Teaching a nanobody to hold a bacterial DUF3052 protein

The target is a bacterial DUF3052 domain-containing protein: MVGYSGTPLPKKLGIKPGHRVLLIDAPGTLAGDGVLGDHADDGAAEPYDVILLFCPDQAALHAGFPPAAARLAGNGGLWVCWPKKSSGVPTDLTENPIRDYGLARKLVDNKVCAVDATWSGLRFVYRLADR
The starting nanobody, its residues numbered sequentially along the chain: QVKLQESGGGLVQPGGSLRLSCASSVPISSLSTMGWYRQAPGKQRELVAGILSKHYAGYADSVKGRFTISRDDAKNTVFLQMNSLTTEDTAVYYCNAAQGGGGGVDRYWGQGTQVTVSS

This is the structural model for those sequences.
């Protein structure tokens, strides 16, 4: 099951028709055909309208966030996804430290949502002045 | 089941270098994220460096510019090159791997290798 609400997951994530979407280390259920629409592999350095970066821990956040931000379109959204406390999955990540991490790297958060039963997402965007 | 084994720790003088290795019992191409954490006496375990399957690497601020993480998928091994060591780098260093699945994520830890920086 992807997501809990009546709103389709792509709409919750701001994915629109024609958007280029990048998934970084996504779980198989979210990487499947038709779940999040088309998504690119790692072969092209193109700006992406929506990026989902799946971070089980601090190592993934620190490794993935800078290159993901560099590939994000100026008006795009970068979702940092981490395991929910309620999932029972151990992690050293929580929402506020993730927010602080992104702010220190010149992005700002503007939305939080449940991606599925395991993953929460925090959406980062470039500040208006930096677009 | 994923088994991780660290090696390369030891005693080193300030300003010196060490290279840690973390061997995996499974192809590391089947893992999503690998990294190094450390724990000094009396402190919480903290991130040192992480690396993704696409070789993107990231570092804690305290080691940036001095440490380099790398992976060799053919050898199923992740490395940590540590240069310009100081006494504050003294800790047990743990290798970690994460593997995301459909409904969850599994994390695996090595047993640790001691790094001691002392005159």
């Amino acid at each position: 099951m992807v997501g809990y609400s009546g709103t389709p997951l792509p709409k919750k994530l701001g994915i629109k028709p024609g958007h280029r979407v990048l998934l970084i280390d996504a779980p198989g259920t979210l990487a499947g055909d038709g779940v999040l629409g088309d998504h690119a592999d790692d072969g092209a350095a193109e700006p992406y309208d929506v990026i989902l970066l799946f971070c089980p821990d601090q190592a993934a956040l620190h490794a993935g966030f800078p290159p993901a931000a560099a590939r994000l379109a100026g008006n795009g959204g970068l979702w940092v996804c981490w395991p929910k406390k309620s999932s029972g999955v151990p992690t050293d990540l929580t929402e506020n430290p993730i927010r602080d991490y992104g702010l220190a790297r010149k992005l700002v958060d503007n939305k939080v949502c449940a991606v599925d039963a395991t993953w929460s997402g925090l959406r980062f965007v470039y500040r208006l002045a930096d677009r | 089941q994923v088994k991780l084994q660290e090696s390369g720790g030891g005693l080193v003088q300030p300003g010196g270098s060490l290279r840690l290795s973390c061997a995996s019992s499974v192809p590391i191409s089947s893992l999503s994220t690998m990294g190094w954490y450390r724990q000094a006496p009396g402190k919480q375990r903290e991130l040192v460096a992480g690396i993704l399957s696409k070789h993107y690497a990231g570092y804690a601020d305290s080691v940036k510019g001095r440490f380099t993480i790398s992976r060799d998928d053919a050898k199923n091994t992740v490395f940590l090159q540590m240069n310009s060591l100081t006494t504050e780098d003294t800790a047990v260093y743990y290798c970690n791997a994460a593997q995301g699945g459909g409904g969850g994520v599994d994390r695996y830890w090595g047993q640790g290798t001691q790094v001691t920086v002392s005159s």
Every structure and every outcome described here is computed by a prediction model, and none has been tested in the laboratory.

Problem: Can larger aromatic side chains improve the binder? The first candidate carries L52F/G58Y in CDR2 and R107F in CDR3.

Solution: It is predicted to bind much more weakly, so the parent sequence stays as it was. In the parent, binder Leu52 rests against target Ala60 and Ala63, Gly58 lies near His62 and Ala63, and Arg107 forms a salt bridge with Asp57. The model finds no reliable placement for the variant. The added bulk at 52 and 58 may crowd the small alanines, though the three substitutions cannot be separated.

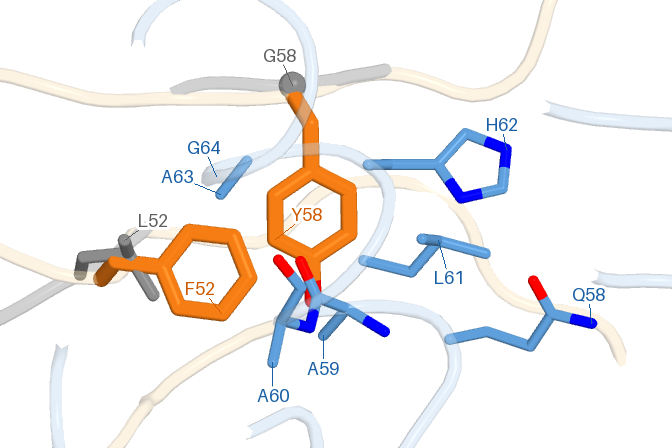
L52F and G58Y laid onto the earlier design's pose, with the old side chains in gray, the new ones in orange and target residues including Ala60, His62 and Ala63 in blue. In every panel, a dashed line is a polar contact in that particular model; some don't hold up in repeat predictions, and the text doesn't count them.

Problem: What if the same CDR2 position takes a charge instead? This candidate combines L52K with G35R in CDR1 and G101A in CDR3.

Solution: Predicted binding is greatly reduced, and the parent sequence is kept. Leu52 offers a nonpolar side chain to target Ala60 and Ala63, while binder Gly35 and Gly101 only come near Ala59 and Pro27. No trustworthy pose emerges for the variant. One likely contributor is the charge of Lys52, which has no evident partner beside two alanines.

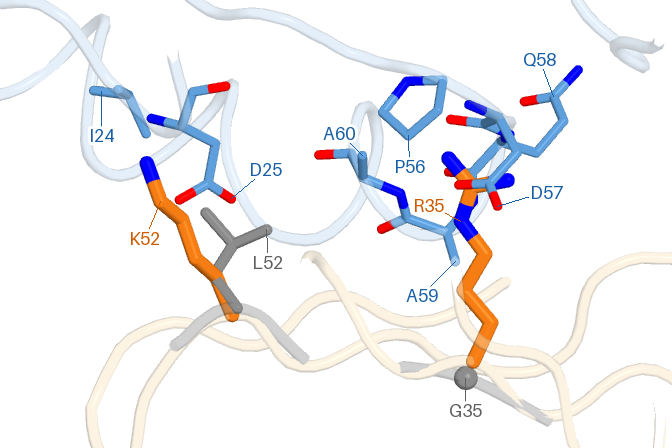
L52K and G35R laid onto the earlier design's pose, near target Asp25, Ala59 and Ala60.

Problem: Could CDR2 work with a smaller residue at 52 and larger ones nearby? Here the substitutions are L52A/Y56W/G58Y.

Solution: The model expects far weaker binding, and the parent sequence carries on unchanged. Binder Tyr56 had packed against target Pro67 and hydrogen-bonded to Arg71, next to Leu52's contacts with Ala60 and Ala63. The variant's interface cannot be placed with confidence. Alanine at 52 probably gives up nonpolar contact area, but the share owed to each change is unknown.

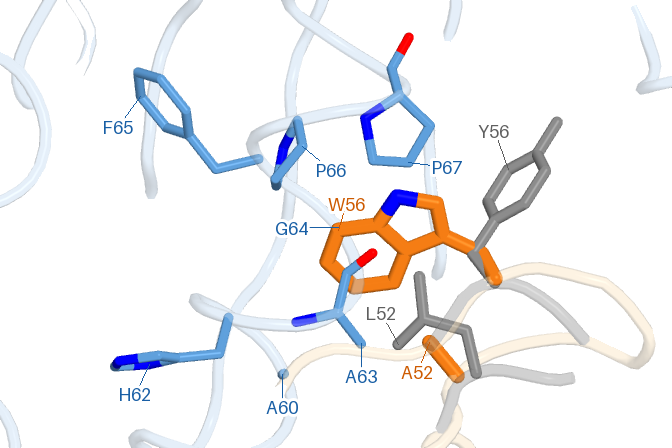
Y56W and L52A laid onto the earlier design's pose, near target Ala60, Ala63 and Pro67.

Problem: Does a negative charge in CDR1 help? The next candidate pairs S32E with Y59L in CDR2.

Solution: It is predicted to bind much more weakly, leaving the parent sequence in place. Binder Ser32 sat close to target Asp25, and Tyr59 lay near His62. In the variant the nanobody docks differently: Glu32 packs on Thr118 and hydrogen-bonds to Thr118 and Trp119, but it also sits near the like-charged Asp116. That repulsion may offset the new bonds. Leu59 makes only slight contact with Pro90.

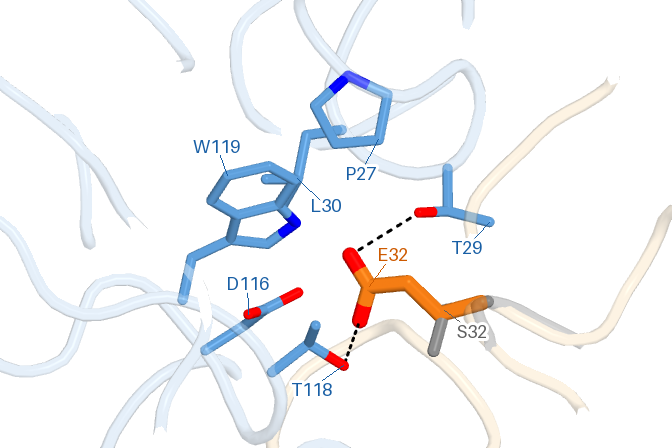
S32E in the new pose with the old binder laid onto it, near target Asp116, Thr118 and Trp119.

Problem: Is phenylalanine at 52 more acceptable in different company? This candidate tests L52F with Y59V, both in CDR2.

Solution: Predicted binding again falls sharply, and the parent sequence is retained. Leu52's contacts with target Ala60 and Ala63, and Tyr59's light touch on His62, give way to an interface the model cannot settle. As before, the larger aromatic ring may fit poorly against the alanines, though Y59V could also contribute.

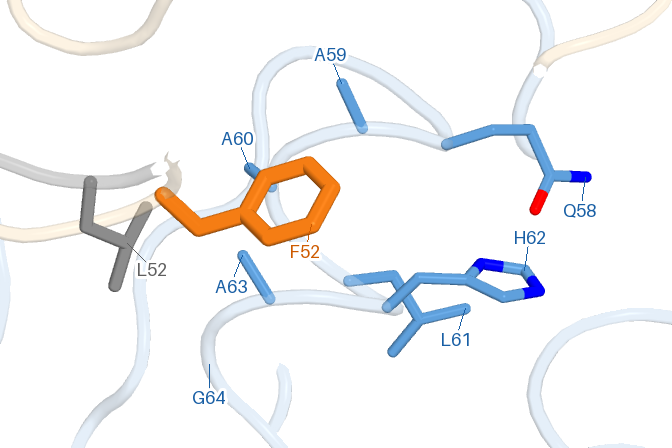
L52F laid onto the earlier design's pose, near target Ala59, Ala60 and Ala63.

Problem: Would a more modest trim at 52 do better? The substitutions are L52V/G58Y in CDR2 and G103L in CDR3.

Solution: This candidate is predicted to bind more weakly, so the parent sequence remains. The binder shifts to another pose. Val52 now packs on target His62 instead of Ala60 and Ala63, and Tyr58 packs on Gln58 and His62. At 103, a backbone hydrogen bond to Thr118 is replaced by a backbone-to-backbone one with Asp25. Valine's smaller size may leave the alanine surface less well covered, but the contacts do not single out a cause.

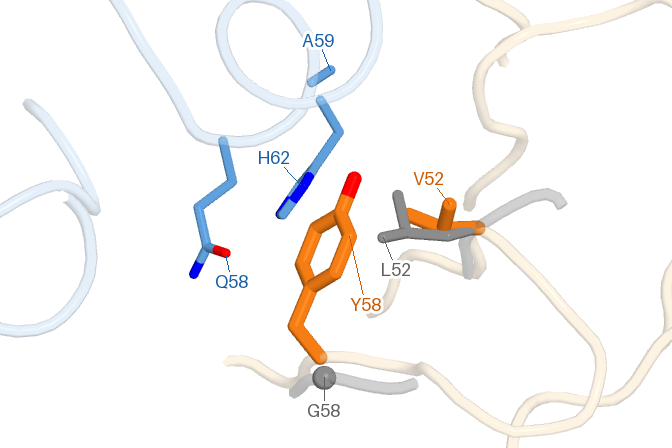
L52V and G58Y in the new pose with the old binder laid onto it, near target Gln58, Ala59 and His62.

Problem: Can tyrosines serve both CDR2 and CDR3? The pair is G50Y and R107Y.

Solution: Predicted binding is much weaker, and the parent sequence is not replaced. Binder Gly50 lies close to target Ala59 and Ala63, and Arg107 packs on Asp57 and pairs with its charge. The variant yields no dependable pose. A bulky ring in place of Gly50 may crowd the alanines. Nothing here shows how R107Y would behave without it.

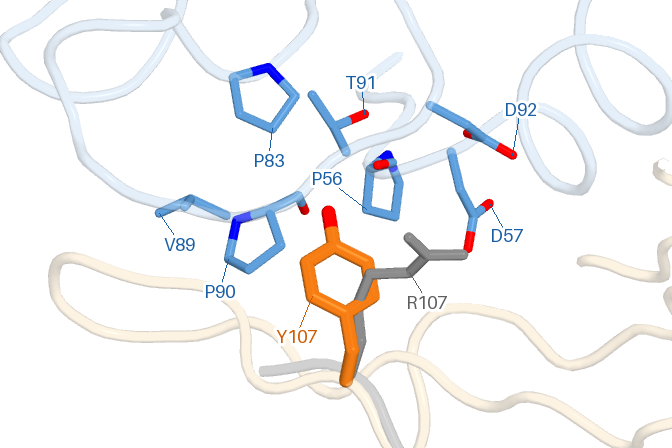
R107Y laid onto the earlier design's pose, near target Pro56, Asp57, Val89 and Pro90.

Problem: What about a small polar residue at 50 and a long charged one in CDR3? This candidate has G50S/G103R.

Solution: It is predicted to bind far more weakly, and the parent sequence stands. Gly50 lies near target Ala59 and Ala63, while the backbone of Gly103 hydrogen-bonds to Thr118. Neither contact can be traced reliably in the variant. Arginine's size may disturb the close approach at 103, but G50S is not cleared of blame.

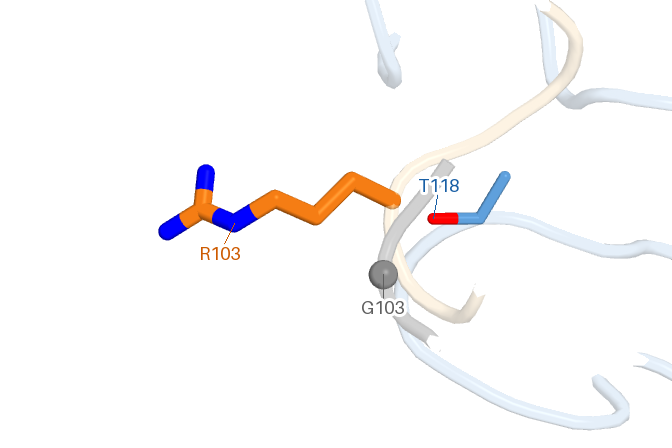
G103R laid onto the earlier design's pose, near target Thr118.

Problem: Could a positive charge in CDR1 and a longer nonpolar side chain in CDR3 add grip? The substitutions are S32K and A98M.

Solution: The prediction is a large loss of binding, and the parent sequence is kept. Ser32 sits near target Asp25, where a lysine might seem welcome, and Ala98 packs on Pro56. The model cannot place the variant confidently. Methionine may be too large beside Pro56, but the contacts do not explain the result.

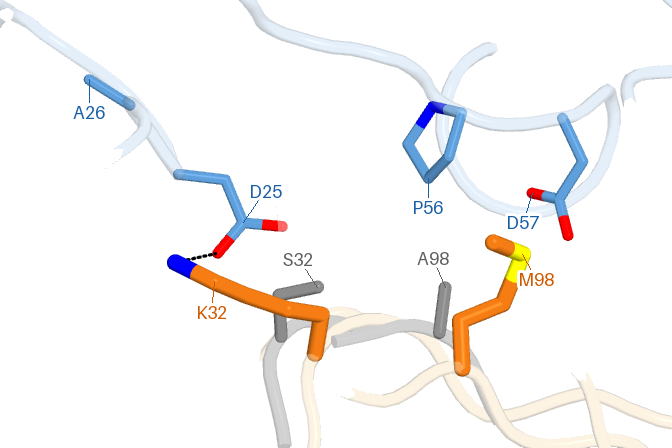
A98M and S32K, near target Asp25, Pro56 and Asp57.

Problem: Can arginine replace the CDR2 tyrosine? The candidate carries Y56R together with G50S.

Solution: Much weaker binding is predicted, so the parent sequence goes forward unaltered. Tyr56 packs on target Pro67 and hydrogen-bonds to Arg71, and Gly50 lies near Ala59 and Ala63. The variant has no clear pose. Arg56 would bring a positive charge towards the positive Arg71, a plausible source of repulsion, although G50S came with it.

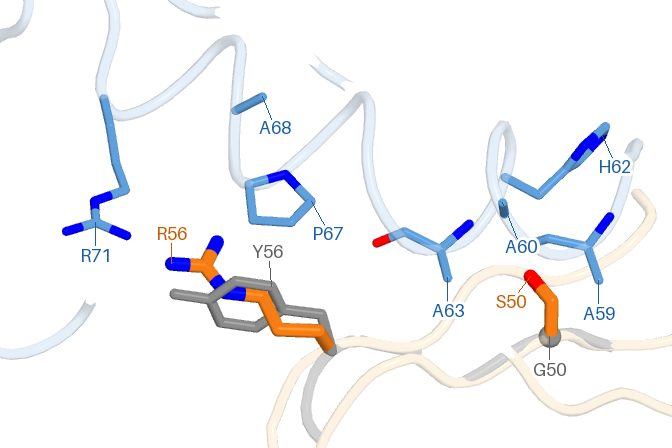
Y56R and G50S laid onto the earlier design's pose, near target Ala63, Pro67 and Arg71.

Problem: Do branched nonpolar side chains suit the alanine-rich surface? This one joins T33I in CDR1, G50I in CDR2 and R107K in CDR3.

Solution: Predicted binding drops heavily, and the parent sequence holds its place. Thr33 packs on target Ala59 and Ala60, Gly50 sits beside Ala59 and Ala63, and Arg107 pairs with Asp57. The new interface is left unresolved. Lysine keeps the positive charge at 107, so extra bulk at 33 and 50 is the likelier trouble, though this is unproven.

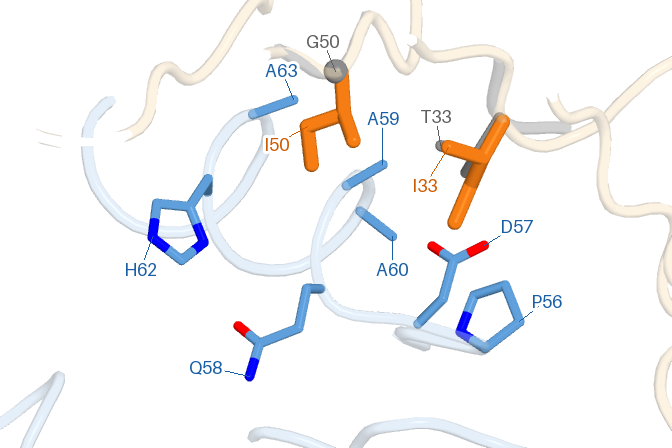
T33I and G50I laid onto the earlier design's pose, near target Ala59, Ala60 and Ala63.

Problem: How does tyrosine at 107 fare alongside a small CDR1 change? The candidate is S32N/R107Y.

Solution: It is predicted to bind more tightly and becomes the new parent sequence. Asn32 now packs on target Asp25, which Ser32 only approached. Tyr107 gives up the salt bridge with Asp57, but its side chain hydrogen-bonds to the backbone of Pro56 and packs on Pro56, Asp57, Val89 and Pro90. The aromatic ring probably suits this largely nonpolar patch. The two substitutions arrived together, so the gain belongs to the pair.

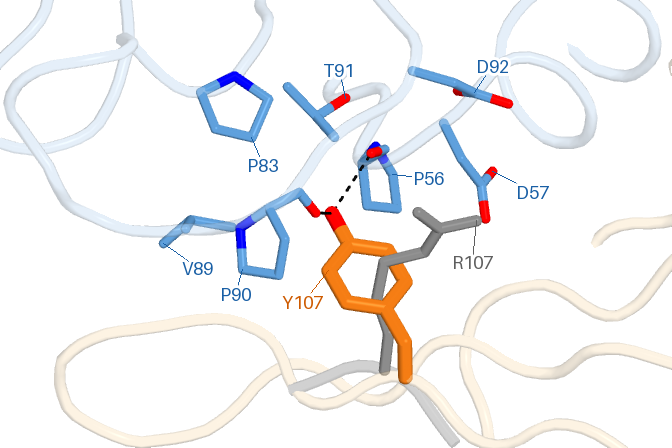
R107Y, near target Pro56, Asp57, Val89 and Pro90.

Problem: Can position 107 regain a positive charge? Three CDR3 substitutions are made on the new parent sequence: G101T/G104S/Y107K.

Solution: This candidate is predicted to bind much more weakly, and the parent sequence is unchanged. Lys107 forms a salt bridge with target Asp57 and hydrogen-bonds to the backbone of Pro56 and Pro90, but the packing on Pro56, Val89 and Pro90 is gone. Val105 also loses Pro56, and Ser104 no longer reaches Val89. Less nonpolar contact may play a part, yet the contacts do not fully explain so large a drop.

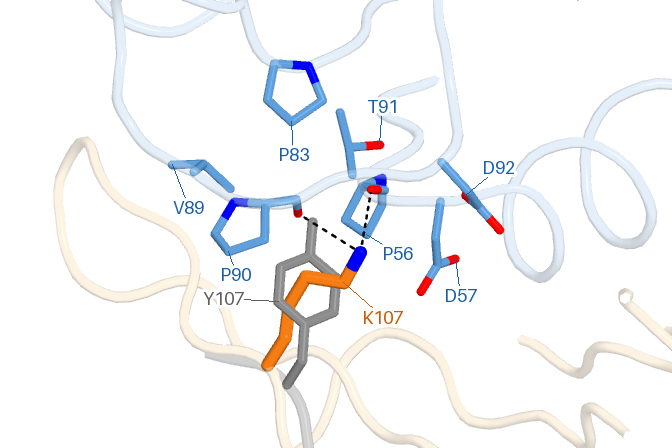
Y107K, near target Pro56, Asp57, Val89 and Pro90.

Problem: Does lysine at 107 behave differently with other CDR3 neighbours? This candidate has G100I/G102R/Y107K.

Solution: Predicted binding is improved, and this becomes the parent sequence. Ile100 packs on target Asp25, Pro27, Pro56 and Trp119, where Gly100 had no lasting contact. Arg102 forms a salt bridge with Asp33, packs on Gly28 and hydrogen-bonds to Gly28's backbone, while its own backbone bonds to Thr29. Lys107 bonds to the backbone of Pro56 and Pro90 and packs on Pro56 and Asp57. Asn32 gains a hydrogen bond to Asp25, though Val105 loses Pro56. The new nonpolar and charged contacts probably outweigh the loss of the tyrosine, but their shares are unknown.

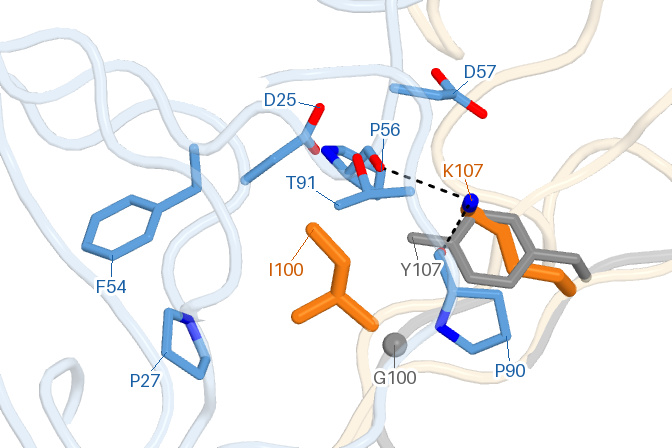
Y107K and G100I, near target Asp25, Pro27, Pro56 and Pro90.

Problem: Is there room for small polar or charged additions? The next pair is A57S in CDR2 and G101K in CDR3.

Solution: Predicted binding is essentially unchanged, and the parent sequence is retained. Ser57 keeps Ala57's light contact with target His62 and Ala63. Lys101 stays near Pro27 but no longer approaches Gly28, and Arg102 loses a backbone-to-backbone hydrogen bond with Thr29. Both positions touch the target only lightly, which may be why so little changes.

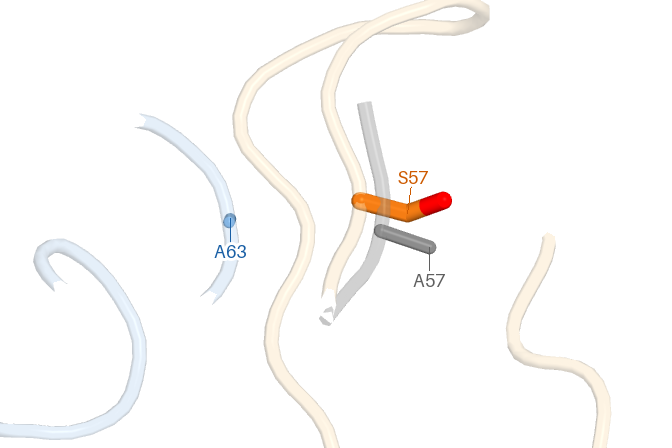
A57S, near target Ala63.

Problem: Can longer nonpolar side chains fill more space? The candidate combines G50L in CDR2 with V105M in CDR3.

Solution: A large loss of binding is predicted, and the parent sequence stays. Gly50 lies near target Ala59 and Ala63, and Val105 packs on Val89 and Trp119. The variant's pose is too uncertain to read. Leucine's bulk at 50 may crowd the alanines, but V105M could be just as important.

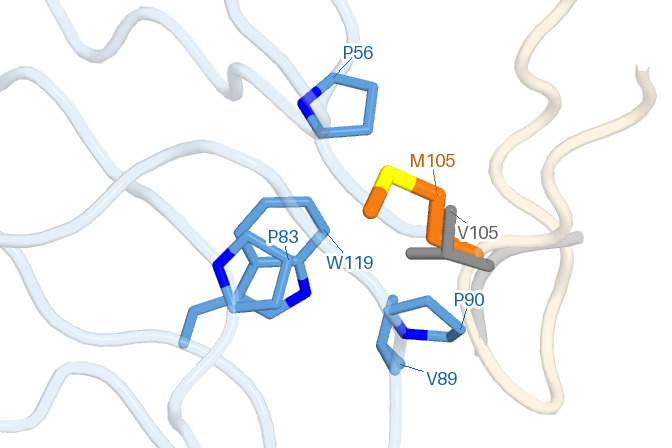
V105M laid onto the earlier design's pose, near target Pro56, Val89 and Trp119.

Problem: What happens when two earlier changes are undone? This candidate carries N32S in CDR1 and I100G in CDR3.

Solution: It is predicted to bind much more weakly, so the parent sequence is kept. Ser32 still packs on target Asp25 but loses Asn32's hydrogen bond, and Gly100 loses all of Ile100's contacts with Asp25, Pro27, Pro56 and Trp119. Binder Asp61 loses its salt bridge with Arg105, and Arg102 loses its side-chain contacts with Gly28. Ser53 gains a bond to Asp25 and Val105 regains Pro56. The missing nonpolar side chain at 100 is a likely contributor, though N32S was made with it.

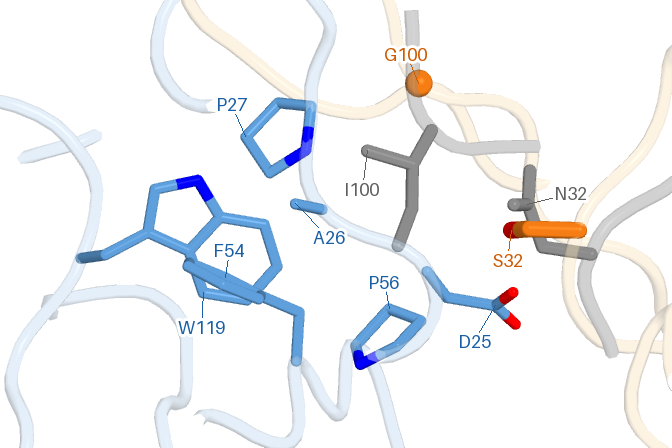
I100G and N32S, near target Asp25, Pro27, Pro56 and Trp119.

The overall best is the parent sequence set by G100I/G102R/Y107K. Relative to the start it carries S32N/G100I/G102R/R107K, and it is predicted to bind much more tightly, with a confidently modelled interface: QVKLQESGGGLVQPGGSLRLSCASSVPISSLNTMGWYRQAPGKQRELVAGILSKHYAGYADSVKGRFTISRDDAKNTVFLQMNSLTTEDTAVYYCNAAQIGRGGVDKYWGQGTQVTVSS

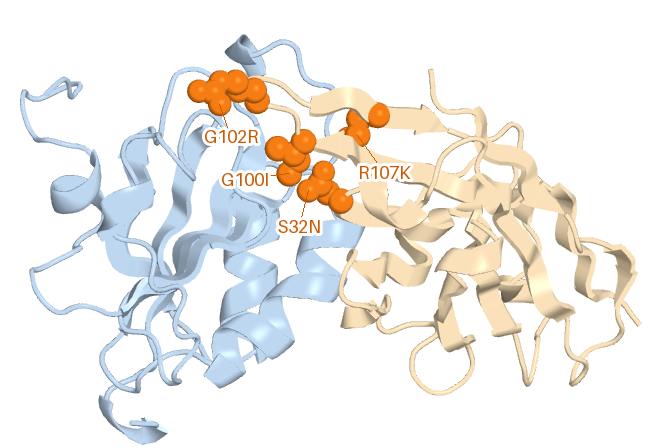
The whole final complex, with the target in pale blue, the binder in pale orange and the side chains that differ from the start as orange spheres.

What does this target want from a binder? The predictions favor a snug nonpolar fit over its alanine-rich helical surface. Binder Leu52 covers Ala60 and Ala63, and every candidate that replaced it, with something larger, smaller or charged, did worse, always in combination with other changes. Thr33 and Gly50 sit on the same surface, and the safer choice is to keep them: no candidate with a substitution at either improved. Tyr56 is also best kept against Pro67, and a positive charge there risks repulsion from Arg71. Framework residues Tyr37, Leu47 and Asp61 support this side of the interface but were never varied.

On the loop side, the predictions favor asparagine at 32, close to Asp25, over the glutamate and lysine candidates. They favor a nonpolar side chain such as isoleucine at 100, among Pro27, Pro56 and Trp119, and arginine at 102, where it can pair with Asp33. Position 107 depends on its company: tyrosine and lysine each appear in both improved and weakened candidates. Small residues at 98 and 103, and valine at 105, look sensible to preserve, though each was tested only alongside other changes. The main things to avoid are bulk against the alanines, charge without a partner, and the loss of nonpolar contact at 100.